# Reading a Nanobody Interface, One Mutation at a Time

The target is the regulator of nucleoside diphosphate kinase from the bacterium *Algoriphagus*, and the binder is a nanobody, a single antibody domain.

Target sequence: MKLQLKESDYLIIRSLITNSKTQIPLNEKLKLEEEIQKSRIIKDRNFPPDVVCLGCRVEILDLNSMIKNTLIIVLPEEARIKEQKVSLFAPLAIALLGEKEGQIIQWKVQRGTLRLKIIKVEQAVD

Starting nanobody sequence: DVQLVESGGGSVQAGGSLRLSCAASGRTSSIYLMAWFRQAPGKEREFVVAINWINGIASYADSVKGRFTISVDNAKDTVYLQMNSLKPEDTAVYYCAAVARRRRTYGYREYWGLGTQVTVSS

The predicted pose of the binder on its target:
Amino acid sequence: MKLQLKESDYLIIRSLITNSKTQIPLNEKLKLEEEIQKSRIIKDRNFPPDVVCLGCRVEILDLNSMIKNTLIIVLPEEARIKEQKVSLFAPLAIALLGEKEGQIIQWKVQRGTLRLKIIKVEQAVD
Amino acid sequence: DVQLVESGGGSVQAGGSLRLSCAASGRTSSIYLMAWFRQAPGKEREFVVAINWINGIASYADSVKGRFTISVDNAKDTVYLQMNSLKPEDTAVYYCAAVARRRRTYGYREYWGLGTQVTVSS
Repeated sequence: MKLQLKESDYLIIRSLITNSKTQIPLNEKLKLEEEIQKSRIIKDRNFPPDVVCLGCRVEILDLNSMIKNTLIIVLPEEARIKEQKVSLFAPLAIALLGEKEGQIIQWKVQRGTLRLKIIKVEQAVD
Repeated sequence: DVQLVESGGGSVQAGGSLRLSCAASGRTSSIYLMAWFRQAPGKEREFVVAINWINGIASYADSVKGRFTISVDNAKDTVYLQMNSLKPEDTAVYYCAAVARRRRTYGYREYWGLGTQVTVSS
């Protein structure tokens, strides 16, 4: 499945993973490097409004528990769990990045695989 | 908003050098990174290099590694692209871009200059 990546996000991610002092677990770094190499880079003005990108508020539904969660994908230094601000490098954020509203993603956790439906994507606006 | 003005383009023989400048103005404190892209006639725009505005760490496209060097002068809010060992294939309009934080949200926005022509003759 081809990742749709907003051009500004591509530039930011490329900058972060090039920096040797960026603190990201190695397997997340390698996965992100692989995914951006496969991605289709889309100019910011052409980026679909229903695709997850940096700065998005994302509402997800766990299809097993039927529990809804909301998160905002932010830079690592901006992450604050109490405010539902999740680092771009967190495994859940990586799994959501570039996915479209209405899609179901499979997210592997220690206890198995969760099925999460993306209910709503709200992109940042000025 | 951020405004970008490129300069330093021109014509040079293959093997020569040019130095491009991109001066930023406006909300320059919101800039996260600066980048150069280029577009040759009949081709899609392609990434050349990006540099983090604060820490100066750069990421180069493979086609220019070892030949191009980017730097930042934060006192002048300007980035420079030193282009050495130029090839006819480097002929393009070079565009400066900035990725900046939005005012009220955690998102980012691109700003673009109008471009500067670089021509490399055989």

Residues are numbered sequentially along each chain as shown, so nanobody numbers may differ from the usual antibody schemes. No laboratory measurement stands behind anything here: the structures are computed models, and every statement about binding is a prediction.

## The site

The nanobody sits on a target surface built from helices, strands and loops. Its center is greasy: target Leu11 and Ile12 lie on a helix, with Leu54 and Leu75 in nearby loops. Charged target residues surround this patch, including Glu7, Arg14, Asp44, Glu78, Lys85 and Asp126.

In the starting model, binder Tyr32 and Leu33 in CDR1 cover the greasy center along with Val99 and Tyr108 in CDR3. Tyr106, also in CDR3, reaches Val74, Glu78 and Lys85. Binder Arg45, Arg101, Arg102 and Arg109 form salt bridges with target acids. Binder Glu110 is less obviously placed, since it lies close to two residues of its own charge, Glu7 and Asp44.

Each design below changes the best one so far, called the incumbent. The starting nanobody is the first incumbent.

## L33K + R102F

This design puts a lysine at Leu33 in CDR1 and a phenylalanine at Arg102 in CDR3. Predicted affinity falls sharply, and the incumbent stays. Leu33 had packed against target Leu11 and Ile12, while Arg102 had paired with Asp126 and touched Ala124. The model finds no trustworthy placement for either new side chain. A likely reason is charge: lysine suits a greasy patch poorly, and phenylalanine cannot form the salt bridge. The two effects cannot be separated.

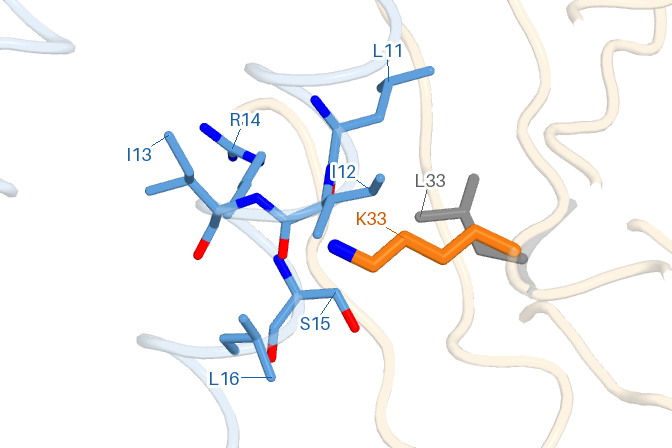
L33K, laid onto the earlier design's pose, near target Leu11, Ile12 and Ser15, with the old side chain gray, the new one orange and target residues blue. Here and below, any dashes link polar atoms that lie close in one sampled model; the text goes by what most predictions agree on, which may be fewer bonds.

## L33F + T105G

Here Leu33 becomes phenylalanine, and Thr105 in CDR3 becomes glycine. Again predicted affinity drops a long way, so the incumbent is kept. Leu33 had rested on target Leu11 and Ile12, and Thr105 on Ala124. The new contacts are unknown because the modelled pose is not reliable. Phenylalanine is still greasy, so polarity is not the issue at position 33; its larger size may be, though the loss of the threonine side chain could matter too.

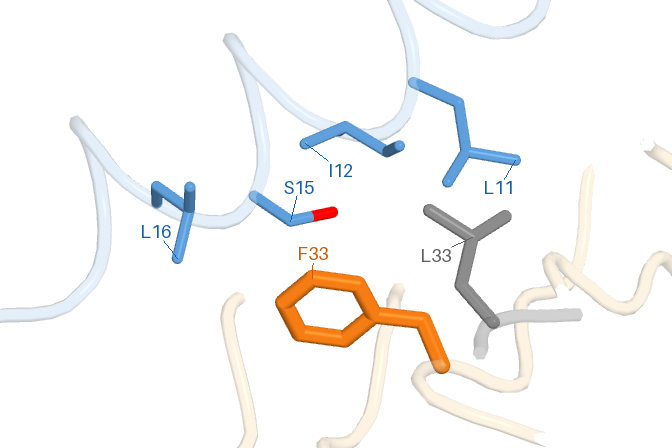
L33F beside target Leu11, Ile12, Ser15 and Leu16.

## L33Y + E110W

This pair places tyrosine at Leu33 and tryptophan at Glu110, near the end of CDR3. Predicted affinity falls far below the incumbent's, and neither mutation is carried forward. Glu110 had packed against target Glu7, Ser8 and Asp44, despite sharing a negative charge with two of them. Tryptophan removes that like charge, yet the model cannot place it, or Tyr33, with confidence. Both new side chains are bulkier than the ones they replace, which may be the difficulty, but the contacts do not say which one does the harm.

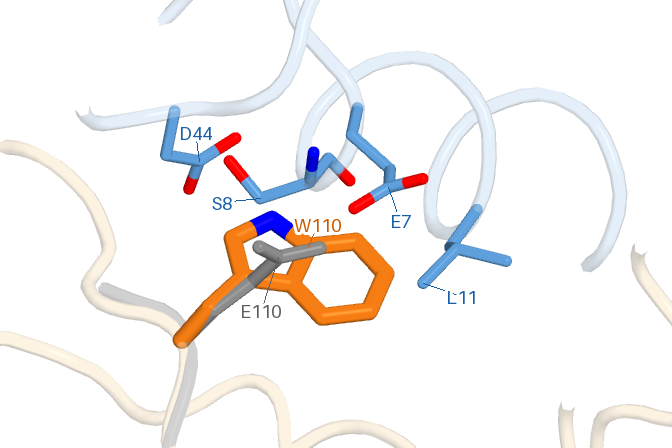
E110W, laid onto the earlier design's pose, near target Glu7, Ser8, Leu11 and Asp44.

## Y32G

A single mutation swaps Tyr32 in CDR1 for glycine. The result is a large fall in predicted affinity, and the incumbent stands. Tyr32 had packed on target Ile12 and Leu75, bridging the helix and a neighboring loop. Glycine has no side chain with which to cover either residue, and the model no longer gives a dependable pose. With nothing else changed, the loss can be assigned to this position, probably because the aromatic side chain is missing.

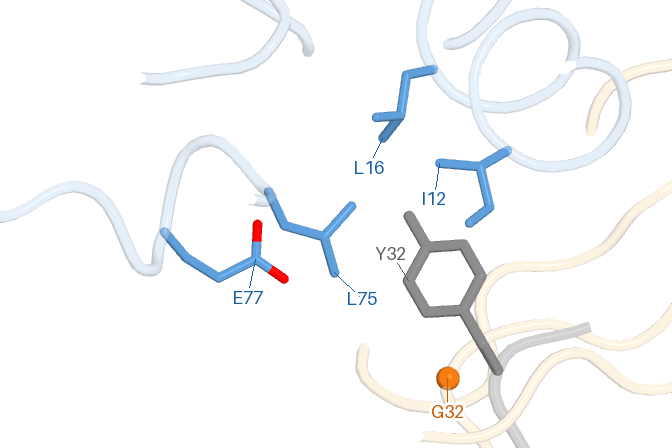
Y32G near target Ile12, Leu16, Leu75 and Glu77.

## L33W + T105M

Tryptophan replaces Leu33, while methionine replaces Thr105. Predicted affinity falls steeply, leaving the incumbent in place. The original leucine packed on target Leu11 and Ile12, and the threonine on Ala124. Neither replacement has a credible position in the model. Both are larger than the originals, so crowding is a reasonable suspicion, but this design cannot show which mutation is responsible.

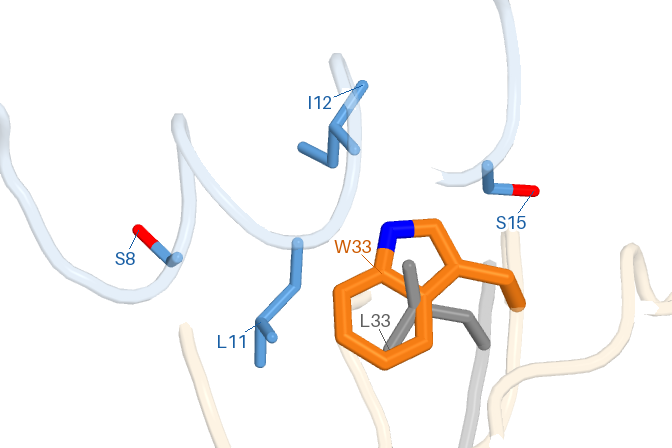
L33W near target Ser8, Leu11, Ile12 and Ser15.

## Y108F

Tyr108, in CDR3, becomes phenylalanine, a change that removes only a hydroxyl group. Predicted affinity rises, and this design becomes the new incumbent. The ring keeps all three of its partners, target Ile12, Leu54 and Leu75. Since those neighbors are all greasy, the likely gain is that a polar group no longer has to sit among them. Elsewhere, binder Ile57 in CDR2 picks up a contact with Thr18.

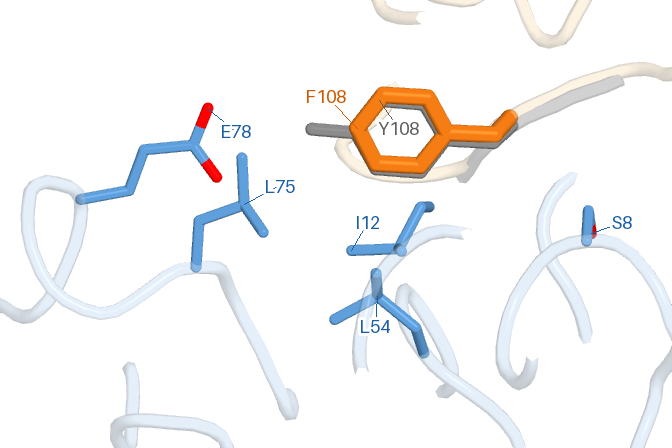
Y108F near target Ser8, Ile12, Leu54, Leu75 and Glu78.

## Y32M + R101Y

Working from the Phe108 design, this one changes Tyr32 to methionine and Arg101 in CDR3 to tyrosine. Predicted affinity falls sharply, and the incumbent holds. Met32 still packs on target Ile12 but loses Leu75. Tyr101 does well on paper: the arginine only grazed its neighbors in the incumbent, whereas the tyrosine packs on Leu75 and Glu78 and hydrogen-bonds to Glu78. Meanwhile Arg102 lets go of Ala124, and Ile57 of Thr18. The gains at 101 evidently do not compensate, perhaps because methionine lacks an aromatic ring, though the pairing leaves that open.

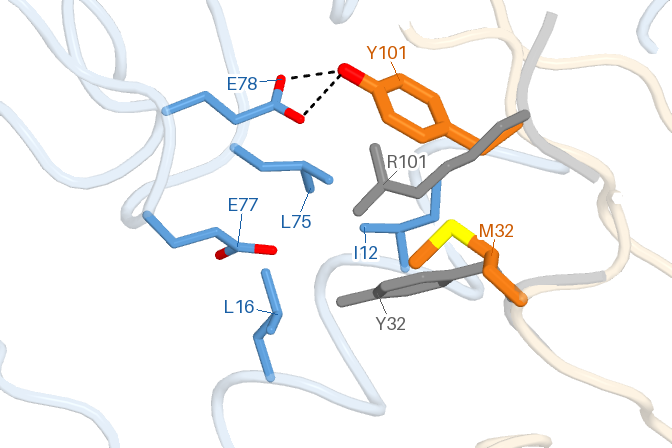
Y32M and R101Y near target Ile12, Leu75, Glu77 and Glu78.

## R101W + F108V

Arg101 turns into tryptophan and Phe108 into valine. Predicted affinity is much lower, so Phe108 and Arg101 both remain. Phe108 had filled the space between target Ile12, Leu54 and Leu75, while Arg101 made only slight contact with Leu75, Glu77 and Glu78. The model offers no firm pose for the replacements. Valine is greasy but much smaller than phenylalanine, and may leave that space underfilled; the tryptophan's share of the loss is unknown.

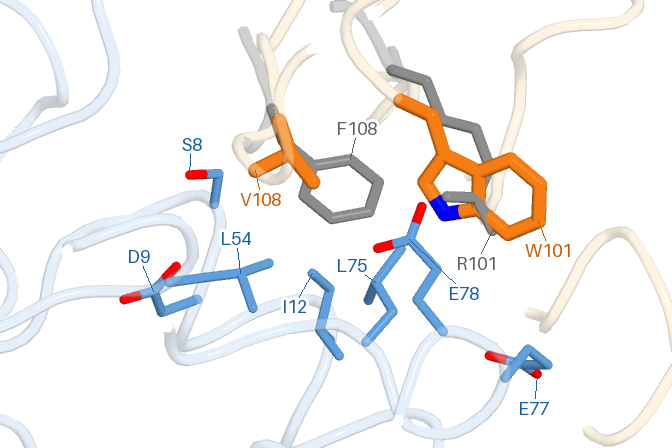
R101W and F108V near target Ile12, Leu54, Leu75 and Glu78.

## Y32I + E110F

This design combines isoleucine at Tyr32 with phenylalanine at Glu110. It brings a large drop in predicted affinity, and the incumbent is unchanged. Tyr32 had covered target Ile12 and Leu75; Glu110 had packed on Glu7 and Asp44. No confident contacts can be read for either new residue. Isoleucine keeps the greasy character of position 32 but not the ring, while phenylalanine gives up the charge at 110. Either could contribute.

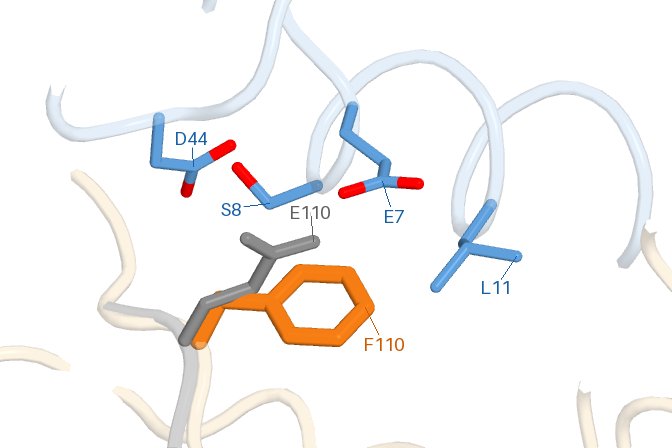
E110F near target Glu7, Ser8, Leu11 and Asp44.

## G107L + F108I

Two neighbors in CDR3 change together: Gly107 to leucine and Phe108 to isoleucine. Predicted affinity falls a long way, and the incumbent survives. Gly107 had only brushed target Leu54, Gly55 and Ala124, whereas Phe108 had packed firmly on Ile12, Leu54 and Leu75. The modelled pose is too uncertain to give new contacts. Leucine adds bulk where there was none, and isoleucine removes a ring, so the blame stays shared.

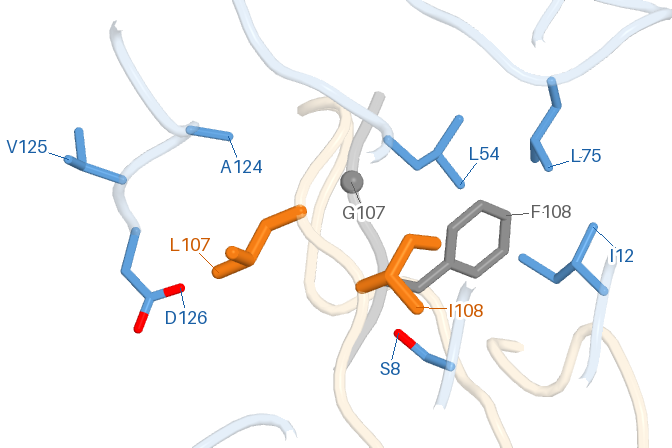
G107L and F108I near target Ile12, Leu54, Leu75 and Ala124.

## F108A

Now position 108 changes alone, from phenylalanine to alanine. Predicted affinity falls sharply; the incumbent stays. Phe108's packing on target Ile12, Leu54 and Leu75 shrinks to a light touch on Ser8, Ile12 and Leu54. Binder Tyr32 gains Leu16 and Arg101 gains Leu75, but Ile57 loses Thr18, and Arg102 loses its packing on Val125 and Asp126. The simplest reading is that alanine is too small to fill the space.

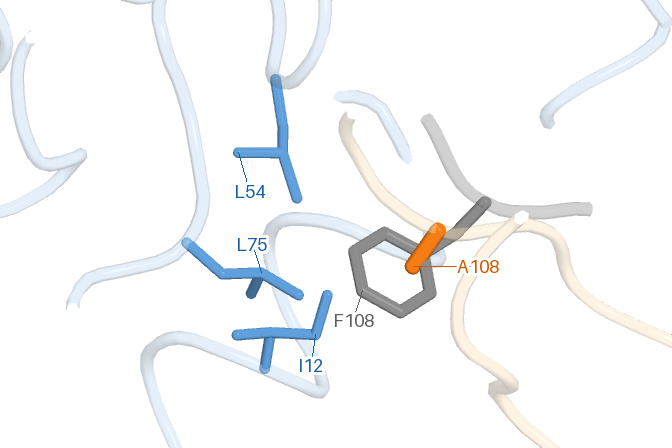
F108A near target Ile12, Leu54 and Leu75.

## I54R + S59N

Both mutations fall in CDR2: Ile54 becomes arginine and Ser59 becomes asparagine. Predicted affinity rises, and the pair is carried forward in a new incumbent. The contacts do not explain why. Neither Ile54 nor Arg54 holds a steady target contact, and Asn59 keeps what Ser59 had, a hydrogen bond to target Arg14 and packing on Arg14 and Thr18. Ile57 even loses its touch on Thr18. Credit belongs to the pair, not to either member.

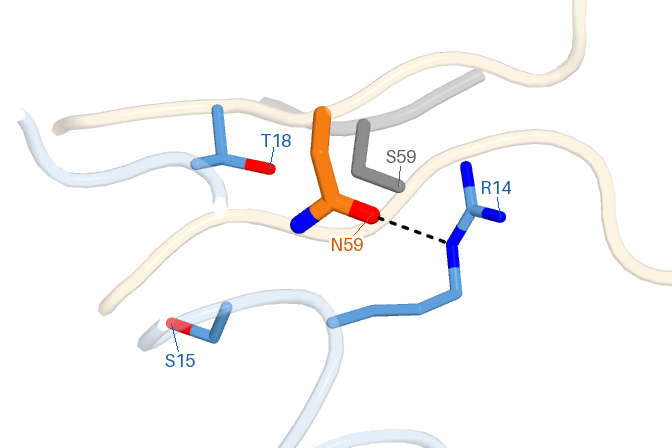
S59N near target Arg14, Ser15 and Thr18.

## F108I

Isoleucine returns to position 108, this time by itself. Predicted affinity falls far, so phenylalanine stays. Ile108 packs on target Ser8, Ile12 and Leu54 but gives up Leu75. Arg101 moves onto Leu75, and the Thr105 side chain hydrogen-bonds to the backbone of Val125. On the other side of the interface, Asn59 loses its hydrogen bond and packing with Arg14, and the backbone of Tyr60 loses its hydrogen bond to that same arginine. Greasiness alone seems insufficient here; the aromatic ring appears to matter.

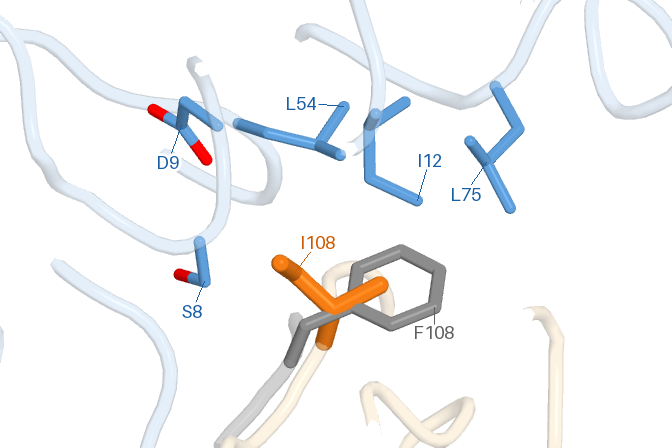
F108I near target Ser8, Ile12, Leu54 and Leu75.

## Y32Q

Glutamine replaces Tyr32, with no other change. The predicted affinity falls by a large margin, and the incumbent remains. Gln32 still packs on target Ile12 but no longer on Leu75. Leu33 gains a contact with Ser15, while the Tyr60 backbone loses its hydrogen bond to Arg14. Glutamine is polar and has no ring, a poor match for two greasy partners.

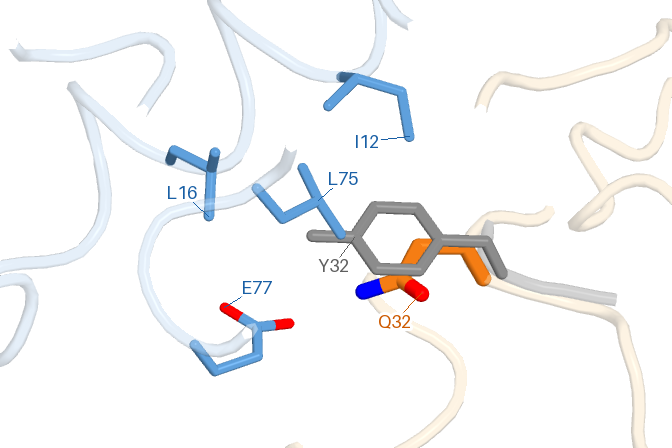
Y32Q near target Ile12, Leu16, Leu75 and Glu77.

## L33F + E110Q

Phenylalanine is placed at Leu33 again, now beside glutamine at Glu110. Predicted affinity falls heavily, and neither mutation is kept. Leu33 had packed on target Leu11 and Ile12, Glu110 on Glu7 and Asp44. Glutamine is close to glutamate in size and removes the like charge, yet the model yields no reliable pose. The extra bulk of phenylalanine may be the problem, but glutamine's own effect is hidden by the pairing.

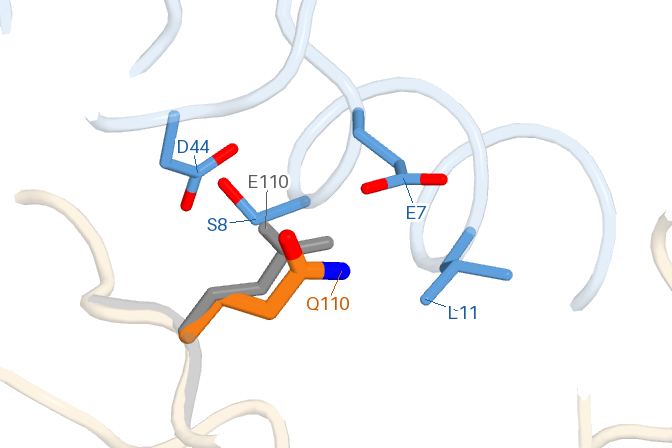
E110Q near target Glu7, Ser8, Leu11 and Asp44.

## I57G + R104G

Two glycines go in, one for Ile57 in CDR2 and one for Arg104 in CDR3. Predicted affinity rises, and the design becomes the incumbent. Ile57 had packed only on target Asn19, a contact that glycine gives up, and Arg104 had no steady partner before or after. So the model shows a small contact lost and none gained, which leaves the improvement unexplained. At least in combination, these two side chains appear dispensable.

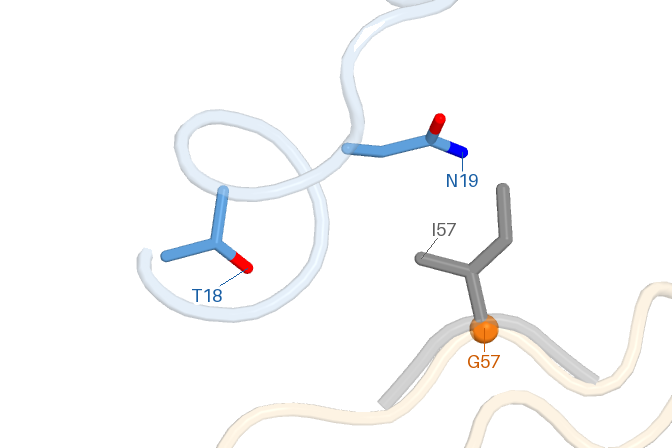
I57G near target Thr18 and Asn19.

## Y106L + G107F

In CDR3, Tyr106 becomes leucine and Gly107 becomes phenylalanine. Predicted affinity falls, and the incumbent stays. Tyr106 had packed on target Ile72, Val74, Glu78 and Lys85, with a hydrogen bond to Lys85; Leu106 touches only Gly55. Phe107 finds new partners in Cys53, Gly55, Cys56 and Gln123, and Glu110 gains Ser8. Arg102, however, loses Ala124 and its salt bridge with Asp126. Losing the broad reach of the tyrosine probably hurts, though Phe107 may contribute.

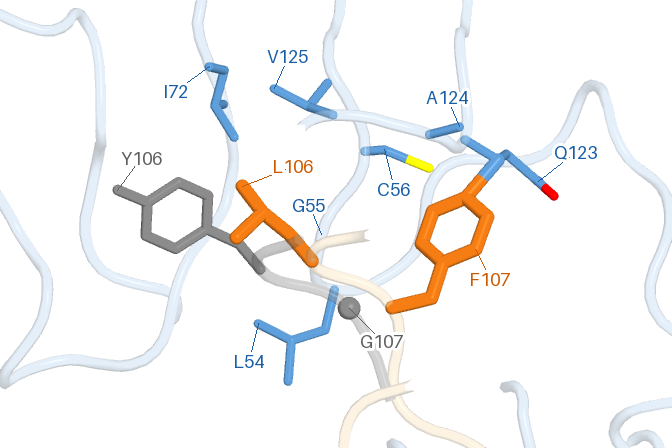
Y106L and G107F near target Gly55, Cys56, Ile72 and Gln123.

## Y106F

This mutation removes just the hydroxyl of Tyr106. Predicted affinity is essentially unchanged, so the incumbent keeps its tyrosine. Phe106 retains the packing on target Ile72, Val74, Glu78 and Lys85 and loses only the hydrogen bond to Lys85. That bond seems to add little in the prediction, while the ring preserves the contacts.

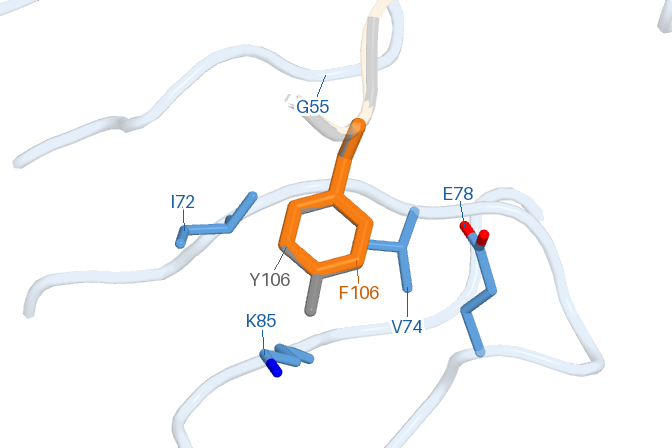
Y106F near target Ile72, Val74, Glu78 and Lys85.

## The best design

The last incumbent is the overall best. It carries Y108F, I54R, S59N, I57G and R104G, and its predicted affinity is far above that of the starting nanobody.

Best nanobody sequence: DVQLVESGGGSVQAGGSLRLSCAASGRTSSIYLMAWFRQAPGKEREFVVAINWRNGGANYADSVKGRFTISVDNAKDTVYLQMNSLKPEDTAVYYCAAVARRRGTYGFREYWGLGTQVTVSS

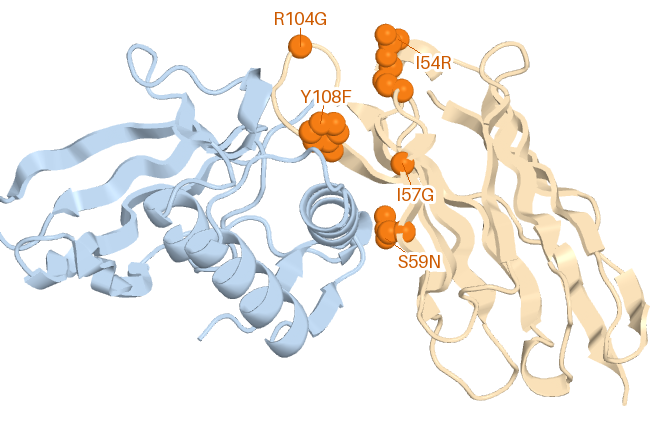
The whole final complex, with the target pale blue, the binder pale orange and the side chains that differ from the start shown as orange spheres.

## What this target wants from a binder

The predictions favor a greasy, aromatic core over target Ile12, Leu54 and Leu75. Position 108 is the clearest case: phenylalanine beats tyrosine, while alanine and isoleucine each fail alone, and valine fails in a pair. Position 32 wants its tyrosine. Glycine and glutamine fail there alone, and methionine and isoleucine fail in company.

Leucine looks best at position 33, against target Leu11 and Ile12. Lysine, phenylalanine, tyrosine and tryptophan all coincide with large falls, but always beside a second mutation, so this lesson is less certain. At position 106, an aromatic ring spanning Ile72, Val74, Glu78 and Lys85 appears sufficient, with or without the hydroxyl.

Around the core, the predictions give reason for caution with charged residues. Arg102 pairs with target Asp126, and Arg101 with Glu78; the designs that replace them fare worse, though never through a single change. Glu110 is the puzzle. It sits near target Glu7 and Asp44, yet every design that replaces it falls. In the final model it also hydrogen-bonds to Asp44, through both its backbone and its side chain, which may help explain why it is tolerated. Because its replacements were always paired, its own value is unproven.

CDR2 seems more forgiving. Arginine at 54 with asparagine at 59, and glycine at 57 with glycine at 104 in CDR3, improve the prediction as pairs, without a contact that explains why. What the predictions advise against is shrinking or polarizing the aromatic core, and, less certainly, adding bulk at 33 or 107.